The target is a plasmid stabilization protein.

Target sequence: MKYRLVYTHRAIRDIDALELKVKQRIGKTLLRYESDPLKYAEPLKQSELGSYRFRIGDYRVIFDLEGVQIVVLRVGHRREIYKR

Starting nanobody, numbered sequentially along its chain: EVQLVESGGRLVRTGGSLRLSCAASGSISSFGRIGWFRQAPGKEREVVALIDGVFDYTWHADFVKGRFTISRDNAKNTVYLQMNSLKPEDTAVYYCAAQYFSSTYWYWGQGTQVTVSS

Predicted complex (target, then binder):
């Protein structure tokens, strides 16, 4: 219940590039996931992007857990986010 | 580094309207959440309304829904709380608060008193 979302500068740049409705959809979904992130998370194996992901429609949110912080590292479309 | 200065609190009658302002200094483009809390005498501080600056949406507590509206003027680094249909129960010190997108720490303003008379 006490997890908190925080963002890297790279994640902010990723989010700023999204269309407004997509941005808002992702944000509202993350607010719901924030209370129990491991319920919705998928572990990422052998990924340089991060340790976990959320799937929100065609979009992915890549994050690490650091104690009670959900550290969002990347946000992007499933077809684009893994290319960098 | 962030300084938040509230203004606009005063005495108003029941049913009246009031607009609070919060001027922010420092690196306002770095805010993840910014908004308004309030504290009535003998009660705990409670969230009133927030802007999520990362995903560009607003949130309002149920007890003010339909009566209060949070908004932001990015050019002026200012956040507003428009309060309509005020009730005596809205009497409180109203605080502006902000949180950087990379941190869970809240910065607080000094507060502005709103008093709603019968």
């Amino acid at each position: 219940m006490k997890y908190r979302l925080v963002y890297t500068h790279r994640a902010i740049r990723d989010i700023d590039a999204l269309e407004l409705k997509v941005k808002q959809r992702i944000g509202k979904t993350l607010l719901r996931y924030e209370s129990d992130p491991l319920k919705y998370a998928e572990p990422l194996k052998q990924s340089e992007l991060g340790s976990y992901r959320f799937r929100i429609g065609d979009y992915r949110v890549i994050f690490d857990l650091e104690g009670v912080q959900i550290v969002v590292l990347r946000v992007g479309h499933r077809r684009e986010i893994y290319k960098r | 580094e962030v300084q938040l200065v509230e203004s606009g609190g005063r005495l108003v009658r029941t049913g009246g309207s009031l607009r609070l302002s919060c001027a922010a200094s420092g690196s306002i483009s770095s805010f993840g959440r910014i908004g308004w809390f309030r504290q009535a005498p003998g009660k705990e501080r409670e969230v009133v309304a927030l802007i999520d600056g990362v995903f560009d949406y607003t949130w309002h507590a149920d007890f003010v829904k339909g009566r209060f509206t949070i908004s932001r003027d990015n050019a002026k680094n200012t956040v507003y709380l428009q309060m309509n249909s005020l009730k005596p129960e809205d009497t409180a010190v109203y605080y502006c608060a902000a949180q950087y997108f990379s941190s869970t720490y809240w910065y607080w303003g000094q507060g502005t008193q709103v008093t709603v008379s019968s």

Nothing here is measured in a laboratory: a model predicts the structures, and its rating of each interface decides the outcome.

The first step makes the substitution V54I in the nanobody's CDR2 loop, where Val54 rests against the target's Tyr7, Ile12 and Ile15. The variant scores below the starting sequence, which remains the working design. Isoleucine touches the same residues, so its additional carbon finds no new partner and may crowd a hydrophobic spot that valine already fills.

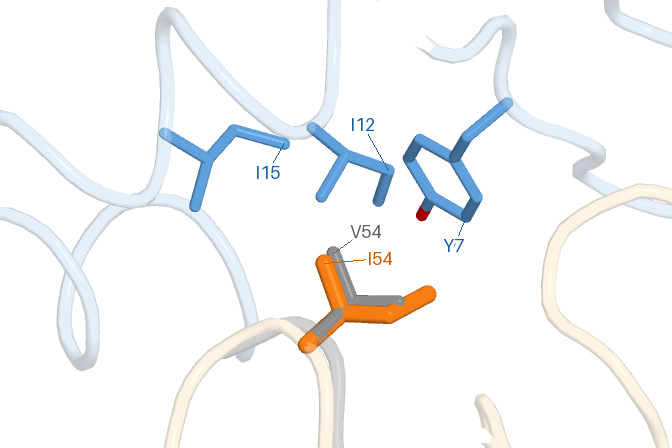
V54I beside Tyr7, Ile12 and Ile15, with the old side chain in gray, the new one in orange and target residues in blue. The close-ups each come from a single predicted structure, whose polar contacts are dashed; the description keeps to bonds found in a majority of the models.

F55L alters the neighbouring CDR2 residue, whose ring lies among the target's Tyr7, Ile15, Lys23, Ile26, Gly27 and Leu30. The substitution is predicted to impair binding and is set aside. Leucine keeps Ile15, Ile26 and Gly27 but misses the others, and the binder's Asp56 loses its packing and salt bridge with target Lys23. Leucine is hydrophobic, but it probably lacks the reach to span this site.

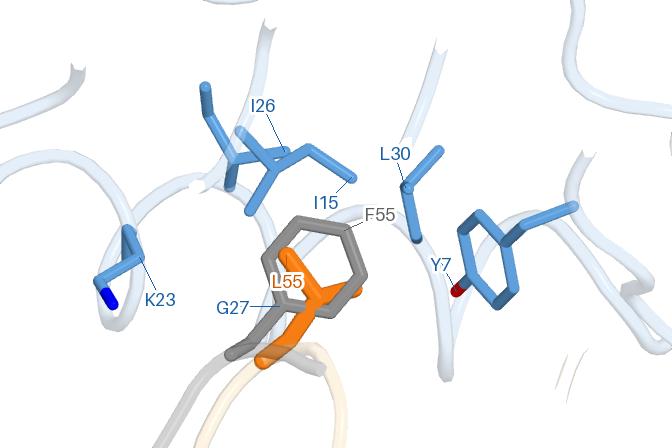
F55L among target residues Tyr7, Ile15, Lys23, Ile26, Gly27 and Leu30.

F55Q puts an amide in place of the same ring, between the target's strand residue Tyr7 and its helical surface. The modelled interface deteriorates sharply, and Phe55 stays. The model cannot place this variant reliably, so no new contacts can be read. A likely cause is the cost of stripping water from a polar group in largely nonpolar surroundings.

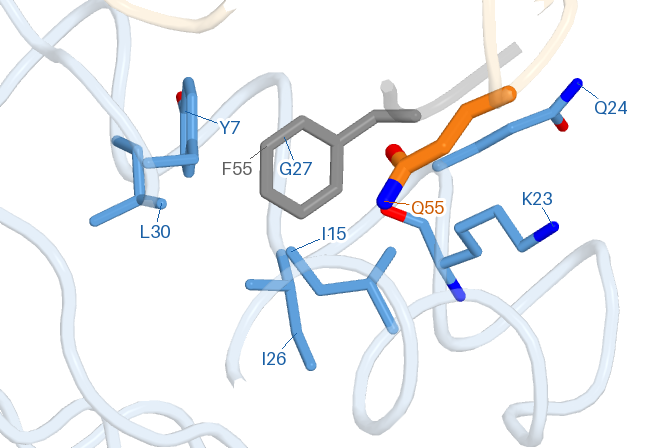
F55Q laid onto the working design's pose, with target residues including Tyr7, Ile15, Ile26 and Leu30.

Further along CDR2, Y57T replaces a tyrosine that lies over Gly27 and Lys28 of a target helix. The variant scores about level with the working design, which keeps its tyrosine. Threonine makes no consistent contact, and the binder's Asp56 loses its packing against target Lys23 and a backbone hydrogen bond with Gln24. These losses do not explain the level result, though it suggests that tyrosine brings little net benefit here.

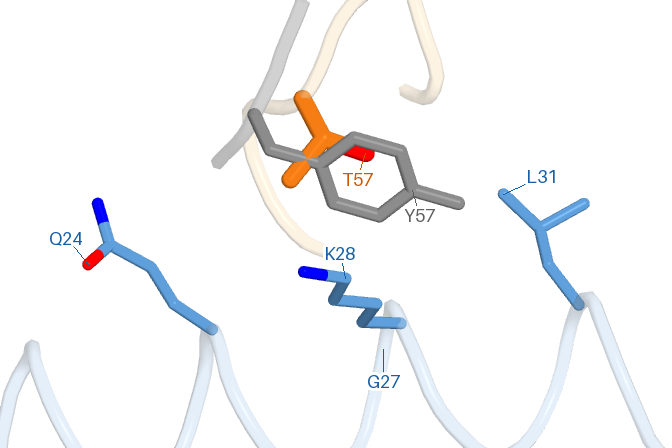
Y57T beside target residues Gln24, Gly27, Lys28 and Leu31.

The next step, T104P, is in CDR3, where Thr104 touches the target's strand residues Arg4 and Gln69. It is predicted to improve binding greatly, and the variant becomes the working design. Proline retains those partners, adds Val6 and forms a backbone hydrogen bond with Arg4, while the binder's Gln99 gains a hydrogen bond to the backbone of target Leu5. Because its ring restricts the main chain, proline plausibly holds CDR3 in a shape that fits along the strand, while offering a nonpolar surface to Val6.

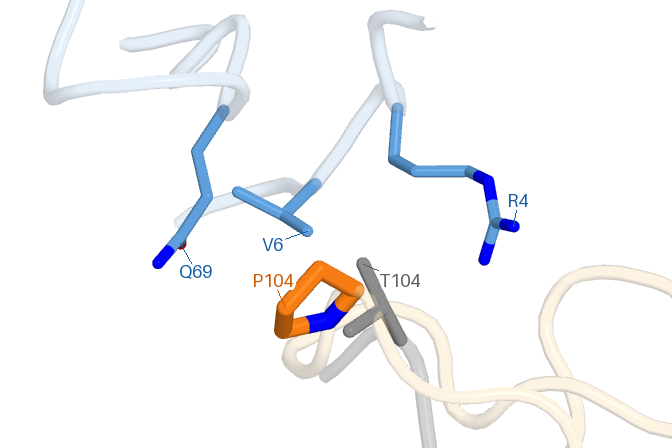
T104P with the target's Arg4, Val6 and Gln69.

V54F brings an aromatic ring to the CDR2 position where valine meets target Tyr7, Ile12 and Ile15. The variant scores far below the working design and is dropped. Phenylalanine touches the same residues, and the binder's Leu50 now reaches target Leu31. In CDR3, however, Gln99 loses its bond to target Leu5, and Phe101 no longer packs against Tyr7 and His9. The bulky ring seems to be accommodated only by shifting the binder at the expense of another loop.

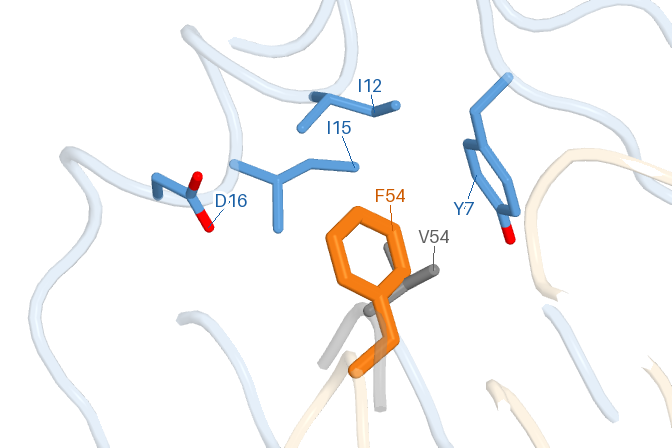
V54F near target residues Tyr7, Ile12, Ile15 and Asp16.

Y57W enlarges the ring at binder position 57. In the working design, Tyr57 now touches target Gln24 as well as Gly27 and Lys28, and hydrogen-bonds to the Gly27 backbone. The substitution is predicted to destabilize the complex and is not kept. Tryptophan extends to Leu31 but gives up that hydrogen bond, while Asp56 stops packing against target Lys23 and Gln99 loses its bond to Leu5. The indole may be too large to lie here without displacing other contacts.

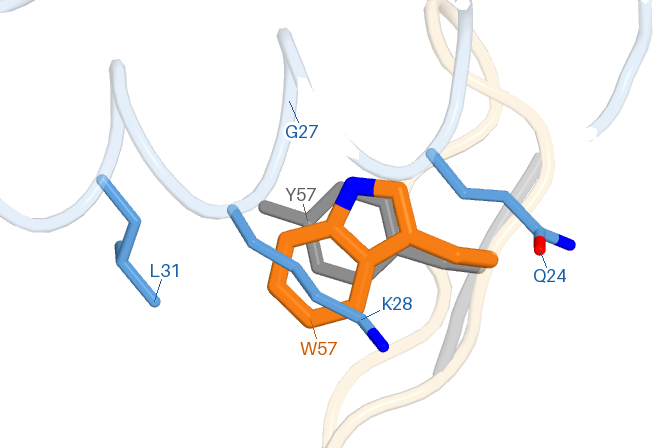
Y57W over the target's Gln24, Gly27, Lys28 and Leu31.

F55N places a short amide where the binder's phenylalanine contacts target Tyr7, Ile15, Ile26, Leu30 and their neighbours. By the model, this variant is far less likely to bind, and Phe55 is retained. As with glutamine, no dependable arrangement of the complex emerges. The agreement between amides of different length points to polarity as their shared problem.

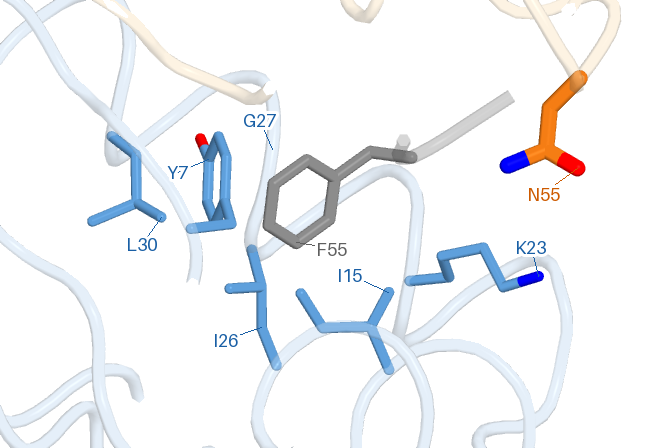
F55N superimposed on the working design's pose, among target Tyr7, Ile15, Lys23, Ile26, Gly27 and Leu30.

In CDR1, R33N replaces an arginine that forms a salt bridge with the target's Glu34. The modelled interface deteriorates severely, so arginine stays. The variant's placement on the target is too uncertain to yield contacts. Asparagine has neither the charge nor the length of arginine, which suggests that the salt bridge helps to anchor the nanobody.

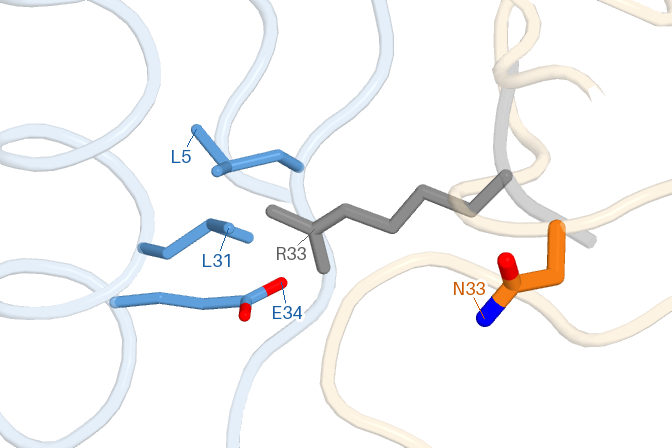
R33N with target residues Leu5, Leu31 and Glu34.

Y57D introduces a negative charge where the binder's tyrosine covers target Gln24, Gly27 and Lys28. The variant scores below the working design and is discarded. Aspartate touches Gln24 and forms a salt bridge with Lys28, but leaves Gly27. The packing of Asp56 against target Lys23 and the bond from Gln99 to Leu5 also disappear. The new charge pair, perhaps weakened by surrounding water, apparently does not repay these losses.

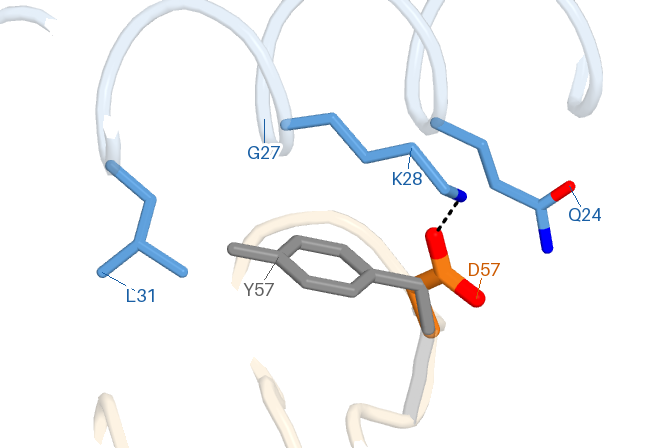
Y57D next to Gln24, Gly27, Lys28 and Leu31 of the target.

Y57F removes only the hydroxyl of the same tyrosine, the residue that hydrogen-bonds to the backbone of target Gly27. The substitution is predicted to stabilize the complex and enters the working design. Phenylalanine forgoes the hydrogen bond, keeps Gln24, Gly27 and Lys28, and adds Leu31 with no losses elsewhere. Since tryptophan also reaches Leu31, that contact alone is not enough. The advantage probably lies in a nonpolar ring compact enough to make it without disturbing the rest of the interface.

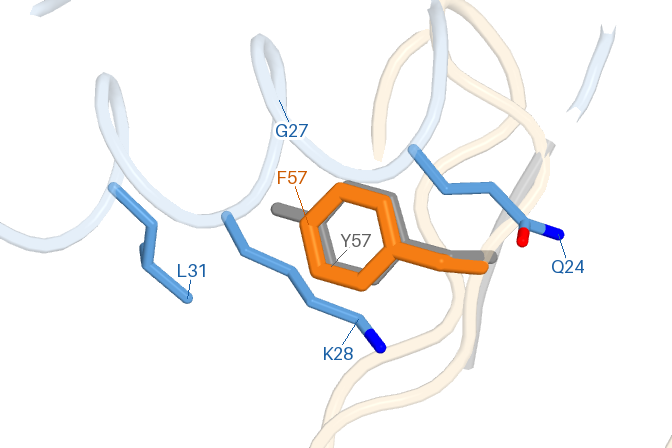
Y57F against target residues Gln24, Gly27, Lys28 and Leu31.

V54M sets a longer, flexible side chain where the binder's valine sits against target Tyr7, Ile12 and Ile15. It is predicted to impair binding, and valine remains. Methionine keeps these partners, but Phe101 in CDR3 loses its packing against Tyr7, His9 and Ile12. Isoleucine, phenylalanine and methionine are all hydrophobic and all larger than valine, so limited room is the simplest reading of their results.

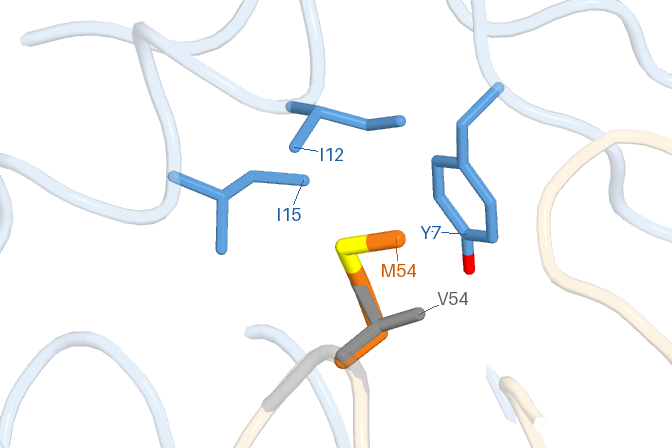
V54M with the target's Tyr7, Ile12 and Ile15.

F55M exchanges the CDR2 ring that spans the target from Tyr7 to Lys23 and Leu30 for an unbranched chain. Predicted binding is essentially unchanged, and the working design keeps phenylalanine. Methionine touches Tyr7, Ile15, Lys23 and Gly27, though not Ile26 or Leu30. Elsewhere, the binder's Phe37 meets target Met1, and Asp56 meets Leu20. Methionine is longer than leucine and less polar than the amides, which may be why it can stand in for the ring.

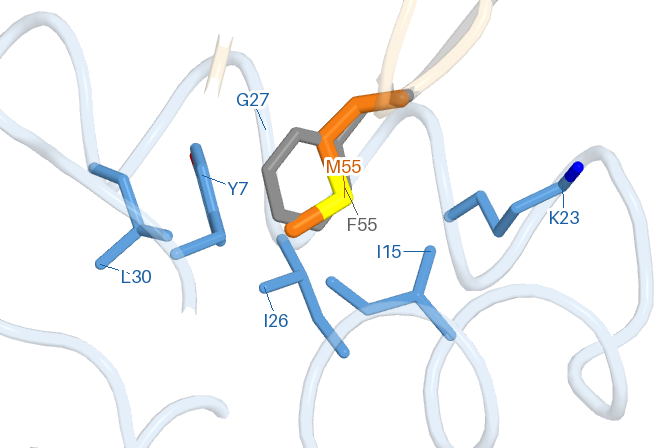
F55M surrounded by target Tyr7, Ile15, Lys23, Ile26, Gly27 and Leu30.

S102Y enlarges a CDR3 serine that only grazes the target's Val6 and Tyr7. The modelled interface neither improves nor deteriorates appreciably, and serine is kept. Tyrosine makes the same marginal contact, so its ring probably points away from the target, where extra surface counts for little.

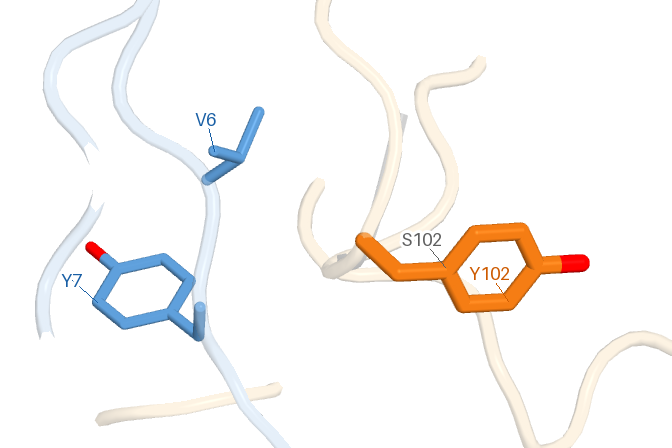
S102Y near target residues Val6 and Tyr7.

F101P changes the adjacent CDR3 residue, which pairs its backbone with that of target Tyr7 through a hydrogen bond and lays its ring against Tyr7, His9 and Ile12. The variant scores above the working design and takes its place. Proline preserves the backbone bond but loses the side-chain packing, so the contacts do not explain the gain. One possibility is that a stiffer loop presents its backbone to the target strand at a lower entropic cost.

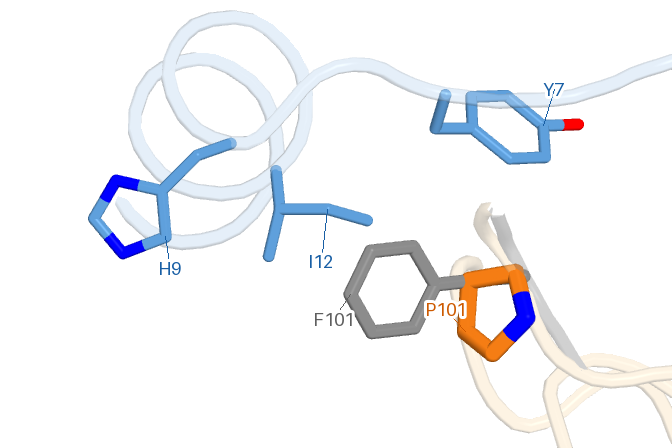
F101P beside the target's Tyr7, His9 and Ile12.

P104I replaces the CDR3 proline that touches target Arg4, Val6 and Gln69 and makes a backbone hydrogen bond with Arg4. The variant is less likely to bind, by the model, and Pro104 stays. Isoleucine keeps only the packing against Arg4 and Gln69, much like the original threonine. The binder's Gln99 also loses its bond to target Leu5, and Trp106 comes away from Arg4. This suggests that proline contributes through backbone shape, which a hydrophobic side chain alone cannot supply.

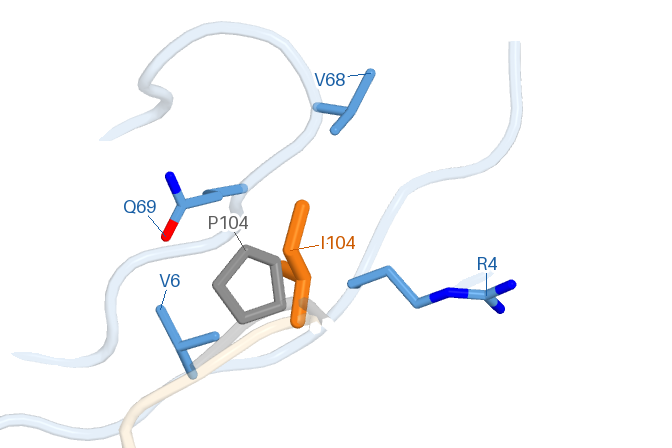
P104I with target residues Arg4, Val6, Val68 and Gln69.

W59Y puts a smaller aromatic residue in CDR2, where Trp59 leans on the target's Leu31. The two versions score about the same, and tryptophan is retained. Tyrosine also reaches Leu31, so either ring appears sufficient for this contact.

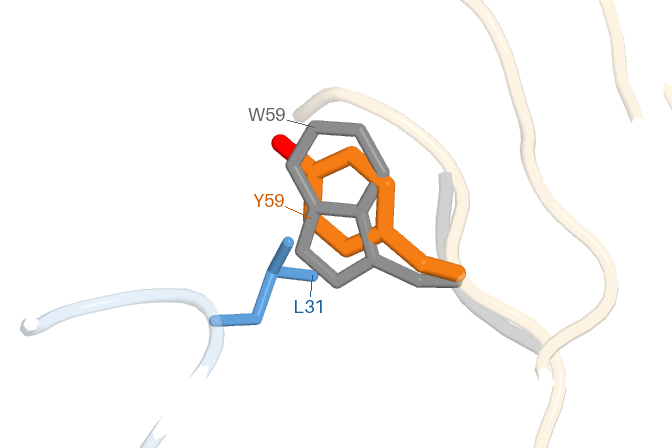
W59Y next to the target's Leu31.

The best design overall carries T104P, Y57F and F101P. It scores far above the starting nanobody, and its interface is predicted with confidence.

Final sequence: EVQLVESGGRLVRTGGSLRLSCAASGSISSFGRIGWFRQAPGKEREVVALIDGVFDFTWHADFVKGRFTISRDNAKNTVYLQMNSLKPEDTAVYYCAAQYPSSPYWYWGQGTQVTVSS

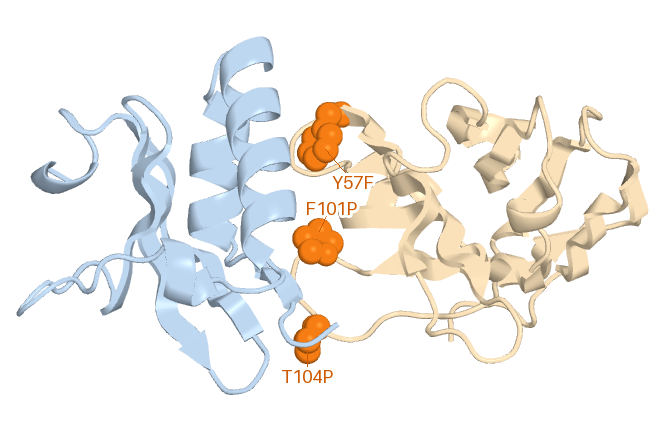
The whole final complex, with the target in pale blue, the binder in pale orange and the side chains changed by Y57F, F101P and T104P as orange spheres.

Against this target, the predictions favor a binder that fits CDR2 closely to the helical surface and runs CDR3 along the strand from Arg4 to Tyr7. In CDR2, they favor a small hydrophobic valine at position 54 and a nonpolar side chain with reach, phenylalanine or methionine, at 55. Phenylalanine does best at 57, while tryptophan and tyrosine serve about equally at 59. Charge pairs flank this patch: the binder's Arg33 with target Glu34 appears important, and Asp56, which is never varied, pairs with target Lys23.

In CDR3, the predictions favor proline at 101 and 104, with hydrogen bonds to the target's Arg4, Leu5 and Tyr7, whereas a larger side chain at 102 adds nothing evident. The changes they disfavor are extra bulk at 54, leucine or especially an amide at 55, tryptophan or aspartate at 57, loss of the arginine at 33, and threonine or isoleucine in place of proline at 104.